The surface of the zinc finger CGNR domain-containing protein that this binder covered is a patchwork of loops, helices and strands, where hydrophobic side chains lie among charged ones and exposed stretches of backbone.

The target sequence: MSVTRDPRPLTGEPVSLDLLNTRWNREGATQDLLTDTDGLAVWLAANALDFPADDTVLRHVLQARDALAAVVDGSLDEGAGRVDAVLGHGRIRATLTAEGPGESVEFEDASWGPAWLAVRDYLKLLNTAPDRIRHCAHDSCILHFFDTSRNGTRRWCSMAACGNRAKASRHYARTREA

The starting design, a 68-residue minibinder with an opening loop and two helices: RARPGMTLAEIDAYIEISYLERLLPNLIRAMEILAAIGDEESRREYRDTLLEYEDQYRAYEEAVRKAQ

Folding the sequences together gives this model.
């Protein structure tokens, strides 16, 4: 178990959204896990990515984060080219081995691995259910989640953080009106 | 753990296992909060999601074990 704890209010989202959630708001200020390679190491470990936590990987991961923000918080028109640029640093090759047919990924440079995998994860979410890629409904929250609820009704990044505060706020407002 | 040299299927399996290992405790915590405030309908929705992902987690874990 790592001695360095993950400081983020939300983990446990798919890799692409977990990358966006390396930034979060606390007490009116935006926090950022990815200001240095120690924070990068935390994010890599959280997603089971066995790549070096160095400055080059960090730069590529930050590029991927910016690209994902452009498509998720904006639109495909605004961000598809930036996402595609990151995708261009890896190639999927069909393979045949004694174990049978498969696919492997070849990176232009191994330092692009985490960035490429995070962006590819976004493509997997788009193919699965694009309408379930959501922003938290709480006004001051910038976190994202993939809605895995059966009826597509999840509105909050987490019940422990924003969901509970939203329910408490509605109760307080009703009490004041009475 | 996902690294260069693995097949894409192996990389995906390791990433998915890691995701589910973090997702499942979040669902349990949400259920605990919902139970404490008496929102049983929402708690049942989270429970149903939890059960589905527990099945999925076991399937991926088995697949990784067999590949080793």
């Amino acid at each position: 178990m790592s001695v360095t704890r993950d400081p983020r209010p939300l983990t446990g989202e798919p890799v692409s959204l977990d990358l966006l959630n390396t930034r979060w708001n606390r007490e009116g200020a935006t926090q950022d896990l990815l200001t240095d390679t120690d924070g990068l190491a935390v994010w890599l470990a959280a997603n089971a990515l066995d790549f070096p936590a160095d400055d080059t990987v960090l730069r590529h991961v930050l590029q991927a984060r910016d690209a994902l923000a452009a498509v998720v918080d904006g639109s495909l028109d605004e961000g598809a080219g930036r996402v595609d640029a990151v995708l261009g640093h890896g190639r999927i090759r069909a393979t045949l081995t004694a174990e049978g047919p498969g696919e492997s990924v070849e990176f232009e440079d191994a330092s692009w691995g985490p960035a490429w995998l995070a962006v590819r994860d976004y493509l997997k979410l788009l193919n699965t259910a694009p309408d379930r890629i959501r922003h938290c409904a709480h006004d001051s929250c910038i976190l994202h989640f993939f809605d895995t609820s059966r009826n597509g009704t999840r509105r909050w990044c987490s019940m422990a953080a924003c969901g509970n505060r939203a329910k408490a706020s509605r109760h307080y407002a009703r009490t004041r009106e009475a | 753990r996902a690294r260069p040299g693995m097949t894409l299927a192996e990389i995906d399996a390791y990433i998915e296992i890691s995701y589910l290992e973090r997702l499942l405790p979040n669902l349990i915590r949400a259920m605990e909060i919902l139970a404490a405030i008496g929102d049983e309908e929402s708690r049942r929705e989270y429970r149903d999601t939890l059960l589905e992902y527990e099945d999925q987690y076991r399937a991926y874990e088995e697949a990784v074990r067999k590949a080793q």

All structures and effects described here come from a model's predictions of the interface, and none was measured. Each step made one swap in the parent sequence, meaning the best design up to that point.

Step 1 was I33A, in the binder's first helix, where isoleucine had rested against the target's Met159, Ala160 and Asn164. The swap was predicted to be beneficial and entered the parent sequence. Alanine still touched Met159. The binder's second helix gave up contacts with target Thr148 and Thr153, but its Glu41 formed salt bridges with target Lys167 and Arg170, and its Glu45 with Lys167. A smaller side chain may have let these opposite charges settle closer together.

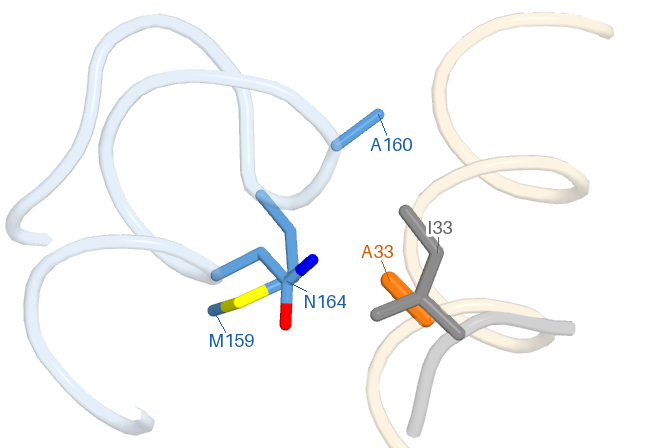
I33A, with the old side chain in gray, the new one in orange, and target Met159, Ala160 and Asn164 in blue. The close-ups each come from a single predicted structure, whose polar contacts are dashed; the text goes by what most predictions agree on, which may be fewer bonds.

Step 2, M6D, changed a methionine in the binder's opening loop that only grazed target Ser104. The result was a far poorer predicted binder, and it was dropped. The variant could not be placed reliably on the target, and so faint an original contact does not explain the loss.

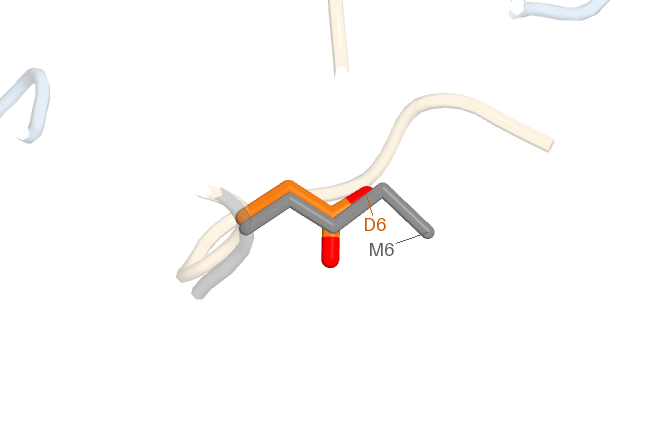
M6D, with no target residue near enough to be drawn.

In step 3, S18M replaced a first-helix serine that hydrogen-bonded to the backbone of target Ala46 and leaned on Asn47. This was predicted to be strongly deleterious. Methionine touched target Ala48 instead. It has no hydroxyl to offer the backbone, and its length probably suited this close approach badly.

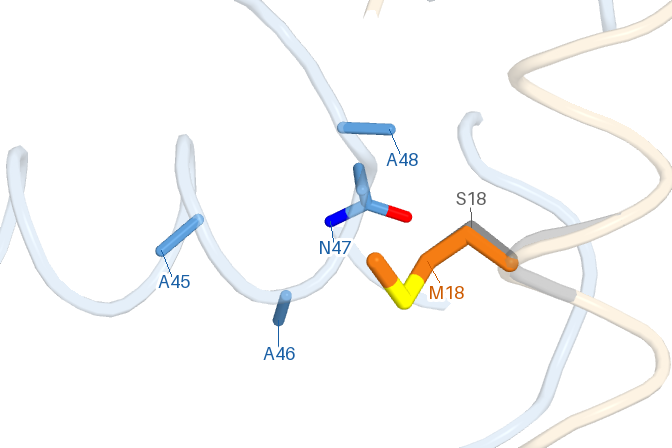
S18M beside target Ala45, Ala46, Asn47 and Ala48.

Step 4 made P4W in the opening loop, where proline lay against target Phe51. Predicted binding was much poorer, and the parent sequence stayed as it was. No dependable arrangement of the complex emerged, so it is only a guess that tryptophan was too bulky for the site.

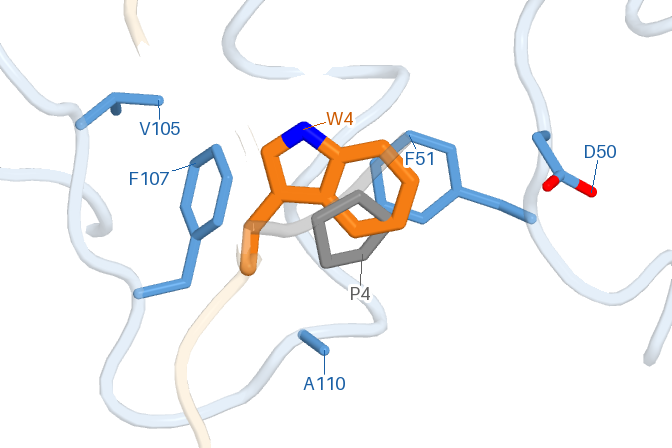
P4W among target Asp50, Phe51, Val105, Phe107 and Ala110.

Step 5, A30V, altered a first-helix alanine that sat against target Met159. The swap was predicted to be highly deleterious. Valine found no lasting contact with the target, binder Arg22 rearranged its contacts, and the salt bridge from binder Glu41 to target Lys167 disappeared. Valine branches close to the backbone, which may be awkward in a tightly fitted helix.

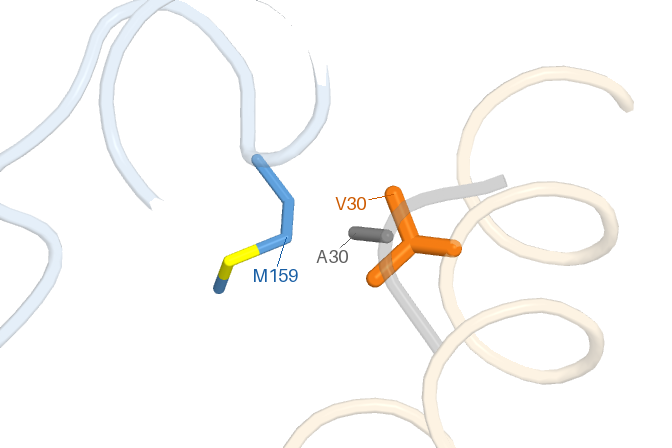
A30V next to target Met159.

Step 6 tried A30M on the same alanine, still resting on target Met159 in the parent sequence. It too gave a much poorer predicted binder. Methionine kept that contact, but the binder shifted, and its Glu41 and Glu45 lost their salt bridges. Together, the two swaps suggest that position 30 had little room for anything larger than alanine, whether branched or flexible.

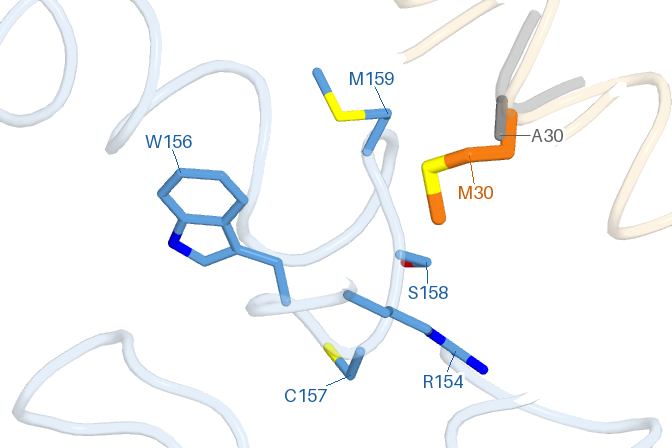
A30M with target Arg154, Trp156, Cys157, Ser158 and Met159.

In step 7, Y19T exchanged a first-helix tyrosine that stretched across target Gly12, Glu13 and Pro14. The predicted effect was severely deleterious. Threonine reached the first two but missed Pro14, and the binder's second helix lost contacts with target Thr148 and Arg150. Aromatic rings stack well on proline and flat stretches of backbone, and threonine was probably too small to cover this loop.

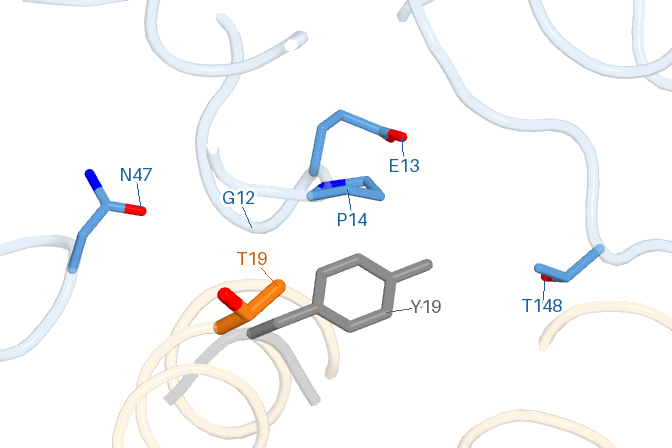
Y19T near target Gly12, Glu13, Pro14, Asn47 and Thr148.

Step 8 was L23K, at a first-helix leucine that just brushed target Gly12 and Thr148. This made a better predicted binder and was carried forward alongside I33A. Lysine lay against Thr148 and hydrogen-bonded to it, while binder Ser42 gained a hydrogen bond to target Lys167. A long side chain with a polar tip seems to have suited this polar spot, despite the nearby positive charge of target Arg154.

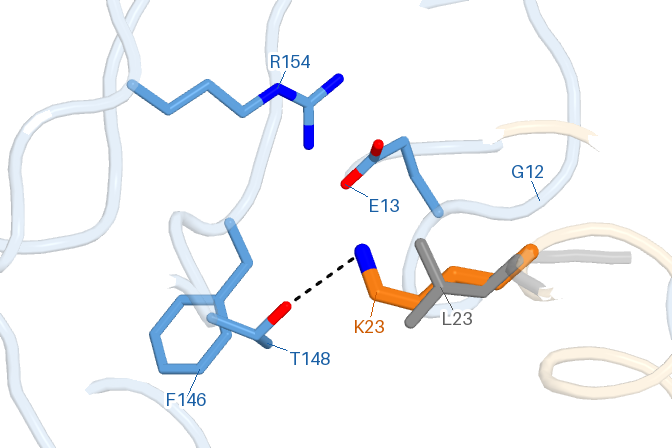
L23K among target Gly12, Glu13, Phe146, Thr148 and Arg154.

Step 9, P4A, returned to the binder proline that touched target Phe51. It was predicted to be neutral and was not kept. Alanine met target Phe107 instead, and binder Leu8 lost touch with target Val105. Proline itself thus looked dispensable, which fits the idea that tryptophan's problem was size.

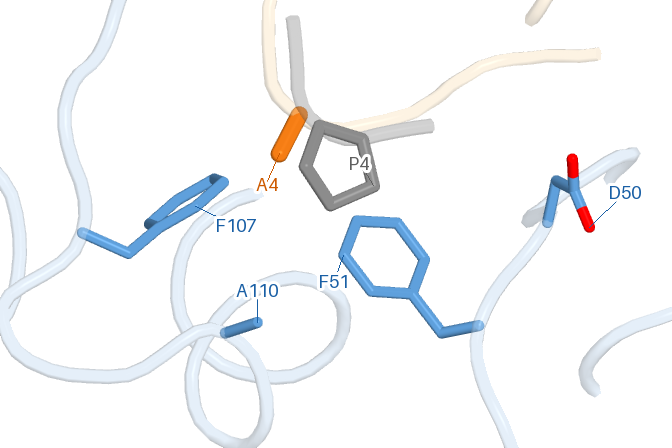
P4A with target Asp50, Phe51, Phe107 and Ala110.

Step 10 introduced I15W in the first helix, where isoleucine contacted target Leu49. The variant was a poorer predicted binder. Tryptophan reached more of the target, touching Val15, Leu49 and Leu117 and hydrogen-bonding to the backbone of Asn47. However, binder Ser18 lost its hydrogen bond to target Ala46, and binder Arg22 came away from target Thr11 and Ala46. The large ring may have made its contacts at its neighbors' expense.

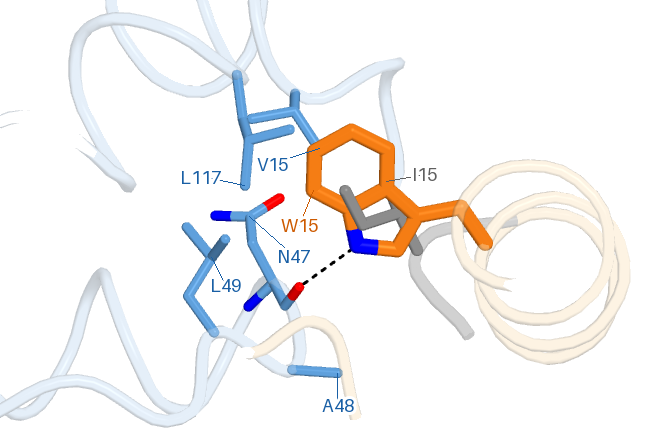
I15W amid target Val15, Asn47, Ala48, Leu49 and Leu117.

In step 11, R22E reversed the charge of a first-helix arginine lying along target Thr11, Gly12 and Ala46. The predicted effect was neutral, so arginine stayed. Glutamate still touched Gly12 and formed a hydrogen bond with Thr11, suggesting that this site could use a long polar side chain of either charge.

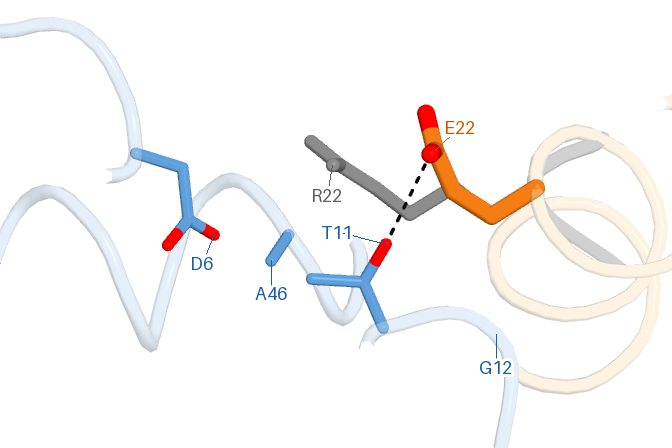
R22E beside target Asp6, Thr11, Gly12 and Ala46.

Step 12, E52L, fell in the second helix. The glutamate there nestled against target Thr148 and Ser149, hydrogen-bonding to the former and to the backbone of the latter, close to the negative charge of target Asp147. The swap was predicted to be deleterious. Leucine merely rested on Thr148, and binder Gln56 lost its own contact with that residue. The hydrogen bonds were apparently worth more than any relief from charge repulsion.

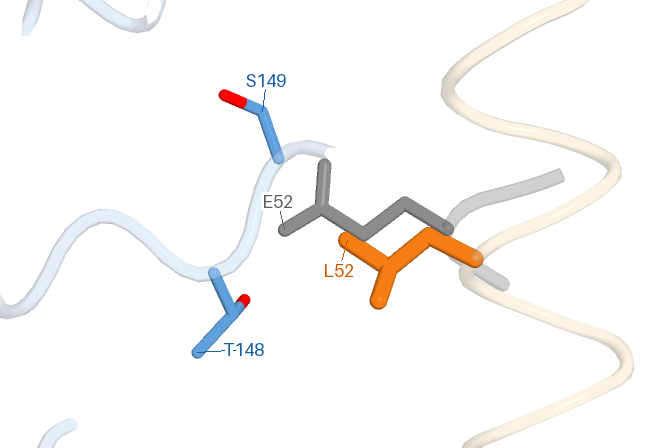
E52L next to target Thr148 and Ser149.

Step 13 made D48P at a second-helix aspartate in marginal contact with target Asn151. This produced a far poorer predicted binder. Proline only skimmed target Thr153, and binder Lys23 lost its hold on target Thr148. Proline cannot donate the backbone hydrogen bond that a helix relies on, so it may have distorted this part of the binder.

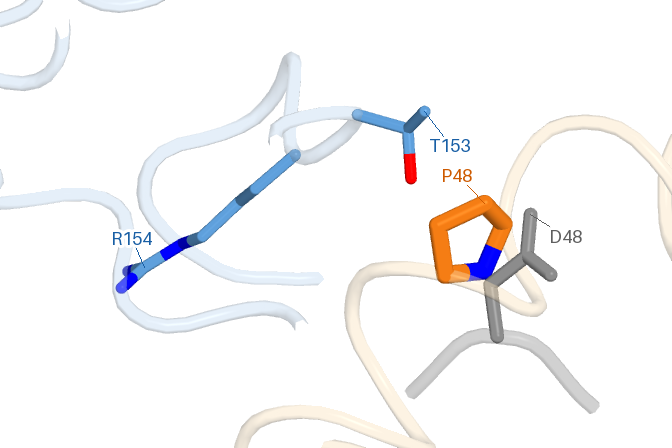
D48P near target Thr153 and Arg154, with the old binder overlaid on the new pose.

Step 14 was L8R. This first-helix leucine fitted against target Ile92, Glu103, Val105 and Arg120, and its backbone hydrogen-bonded to that of Glu103. The swap was predicted to be neutral, and leucine remained. Arginine preserved all those contacts and added a salt bridge to Glu103, but it also brought positive charge near Arg120. Its long stem probably stood in for leucine while attraction and repulsion roughly cancelled.

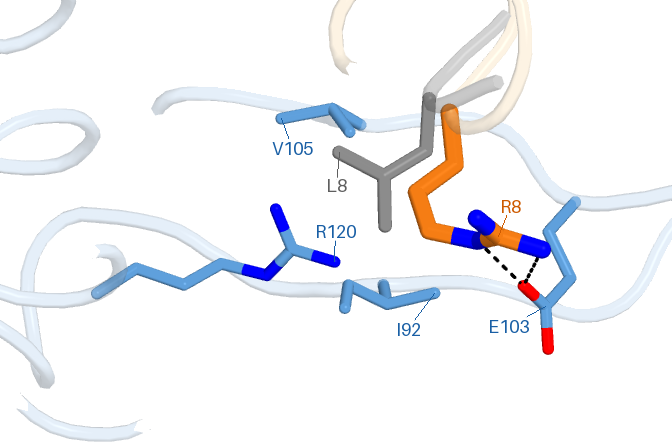
L8R among target Ile92, Glu103, Val105 and Arg120.

In step 15, R3K changed an opening-loop arginine that leaned on target Asp50. Predicted binding was essentially unchanged, and the swap was not adopted. Lysine made the same contact, as might be expected of another long, positive side chain.

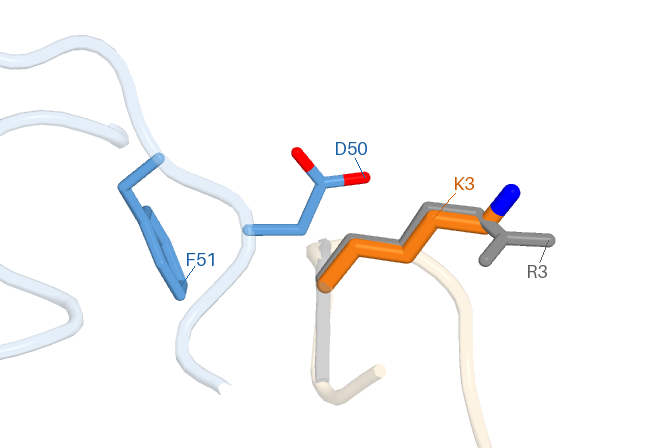
R3K beside target Asp50 and Phe51.

The best design overall carried I33A and L23K. It was a far better predicted binder than the starting design, and its interface was modelled with confidence.

Its sequence: RARPGMTLAEIDAYIEISYLERKLPNLIRAMEALAAIGDEESRREYRDTLLEYEDQYRAYEEAVRKAQ

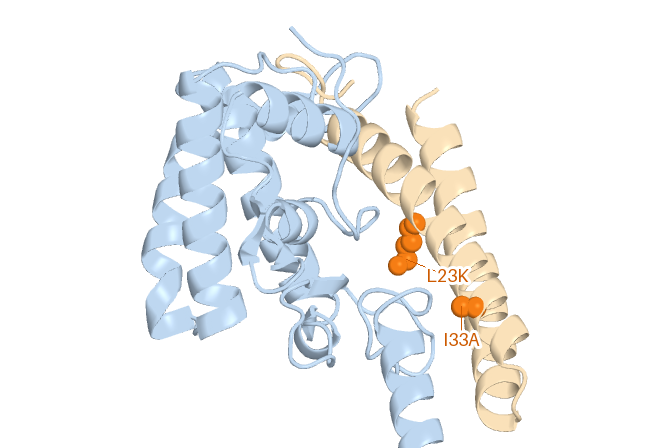
The final complex, with the target in pale blue, the binder in pale orange, and the side chains changed by I33A and L23K as orange spheres.

Against this target, the predictions favored small side chains at binder positions 30 and 33, facing target Met159, with binder Glu41 and Glu45 within reach of the positive patch at target Lys167 and Arg170. They favored polar side chains able to hydrogen-bond to target Thr148, as binder Lys23 and Glu52 did, even with like charges nearby. Along the binder's first helix, they preferred a medium-sized hydrophobic residue at 15, serine at 18 to bond with the target's backbone, and tyrosine at 19 to cover the loop around target Pro14. Binder Leu8 and the salt bridges from binder Asp12 to target Arg120 and Lys124 also formed part of the interface, though Asp12 was never varied.

There was some freedom at binder positions 3, 4, 8 and 22, which accepted lysine, alanine, arginine and glutamate respectively. The predictions argued against tryptophan at 4 or 15, extra bulk at 18 or 30, aspartate at 6 and proline at 48. The last two are a reminder that a position with hardly any target contact can still matter greatly to predicted binding.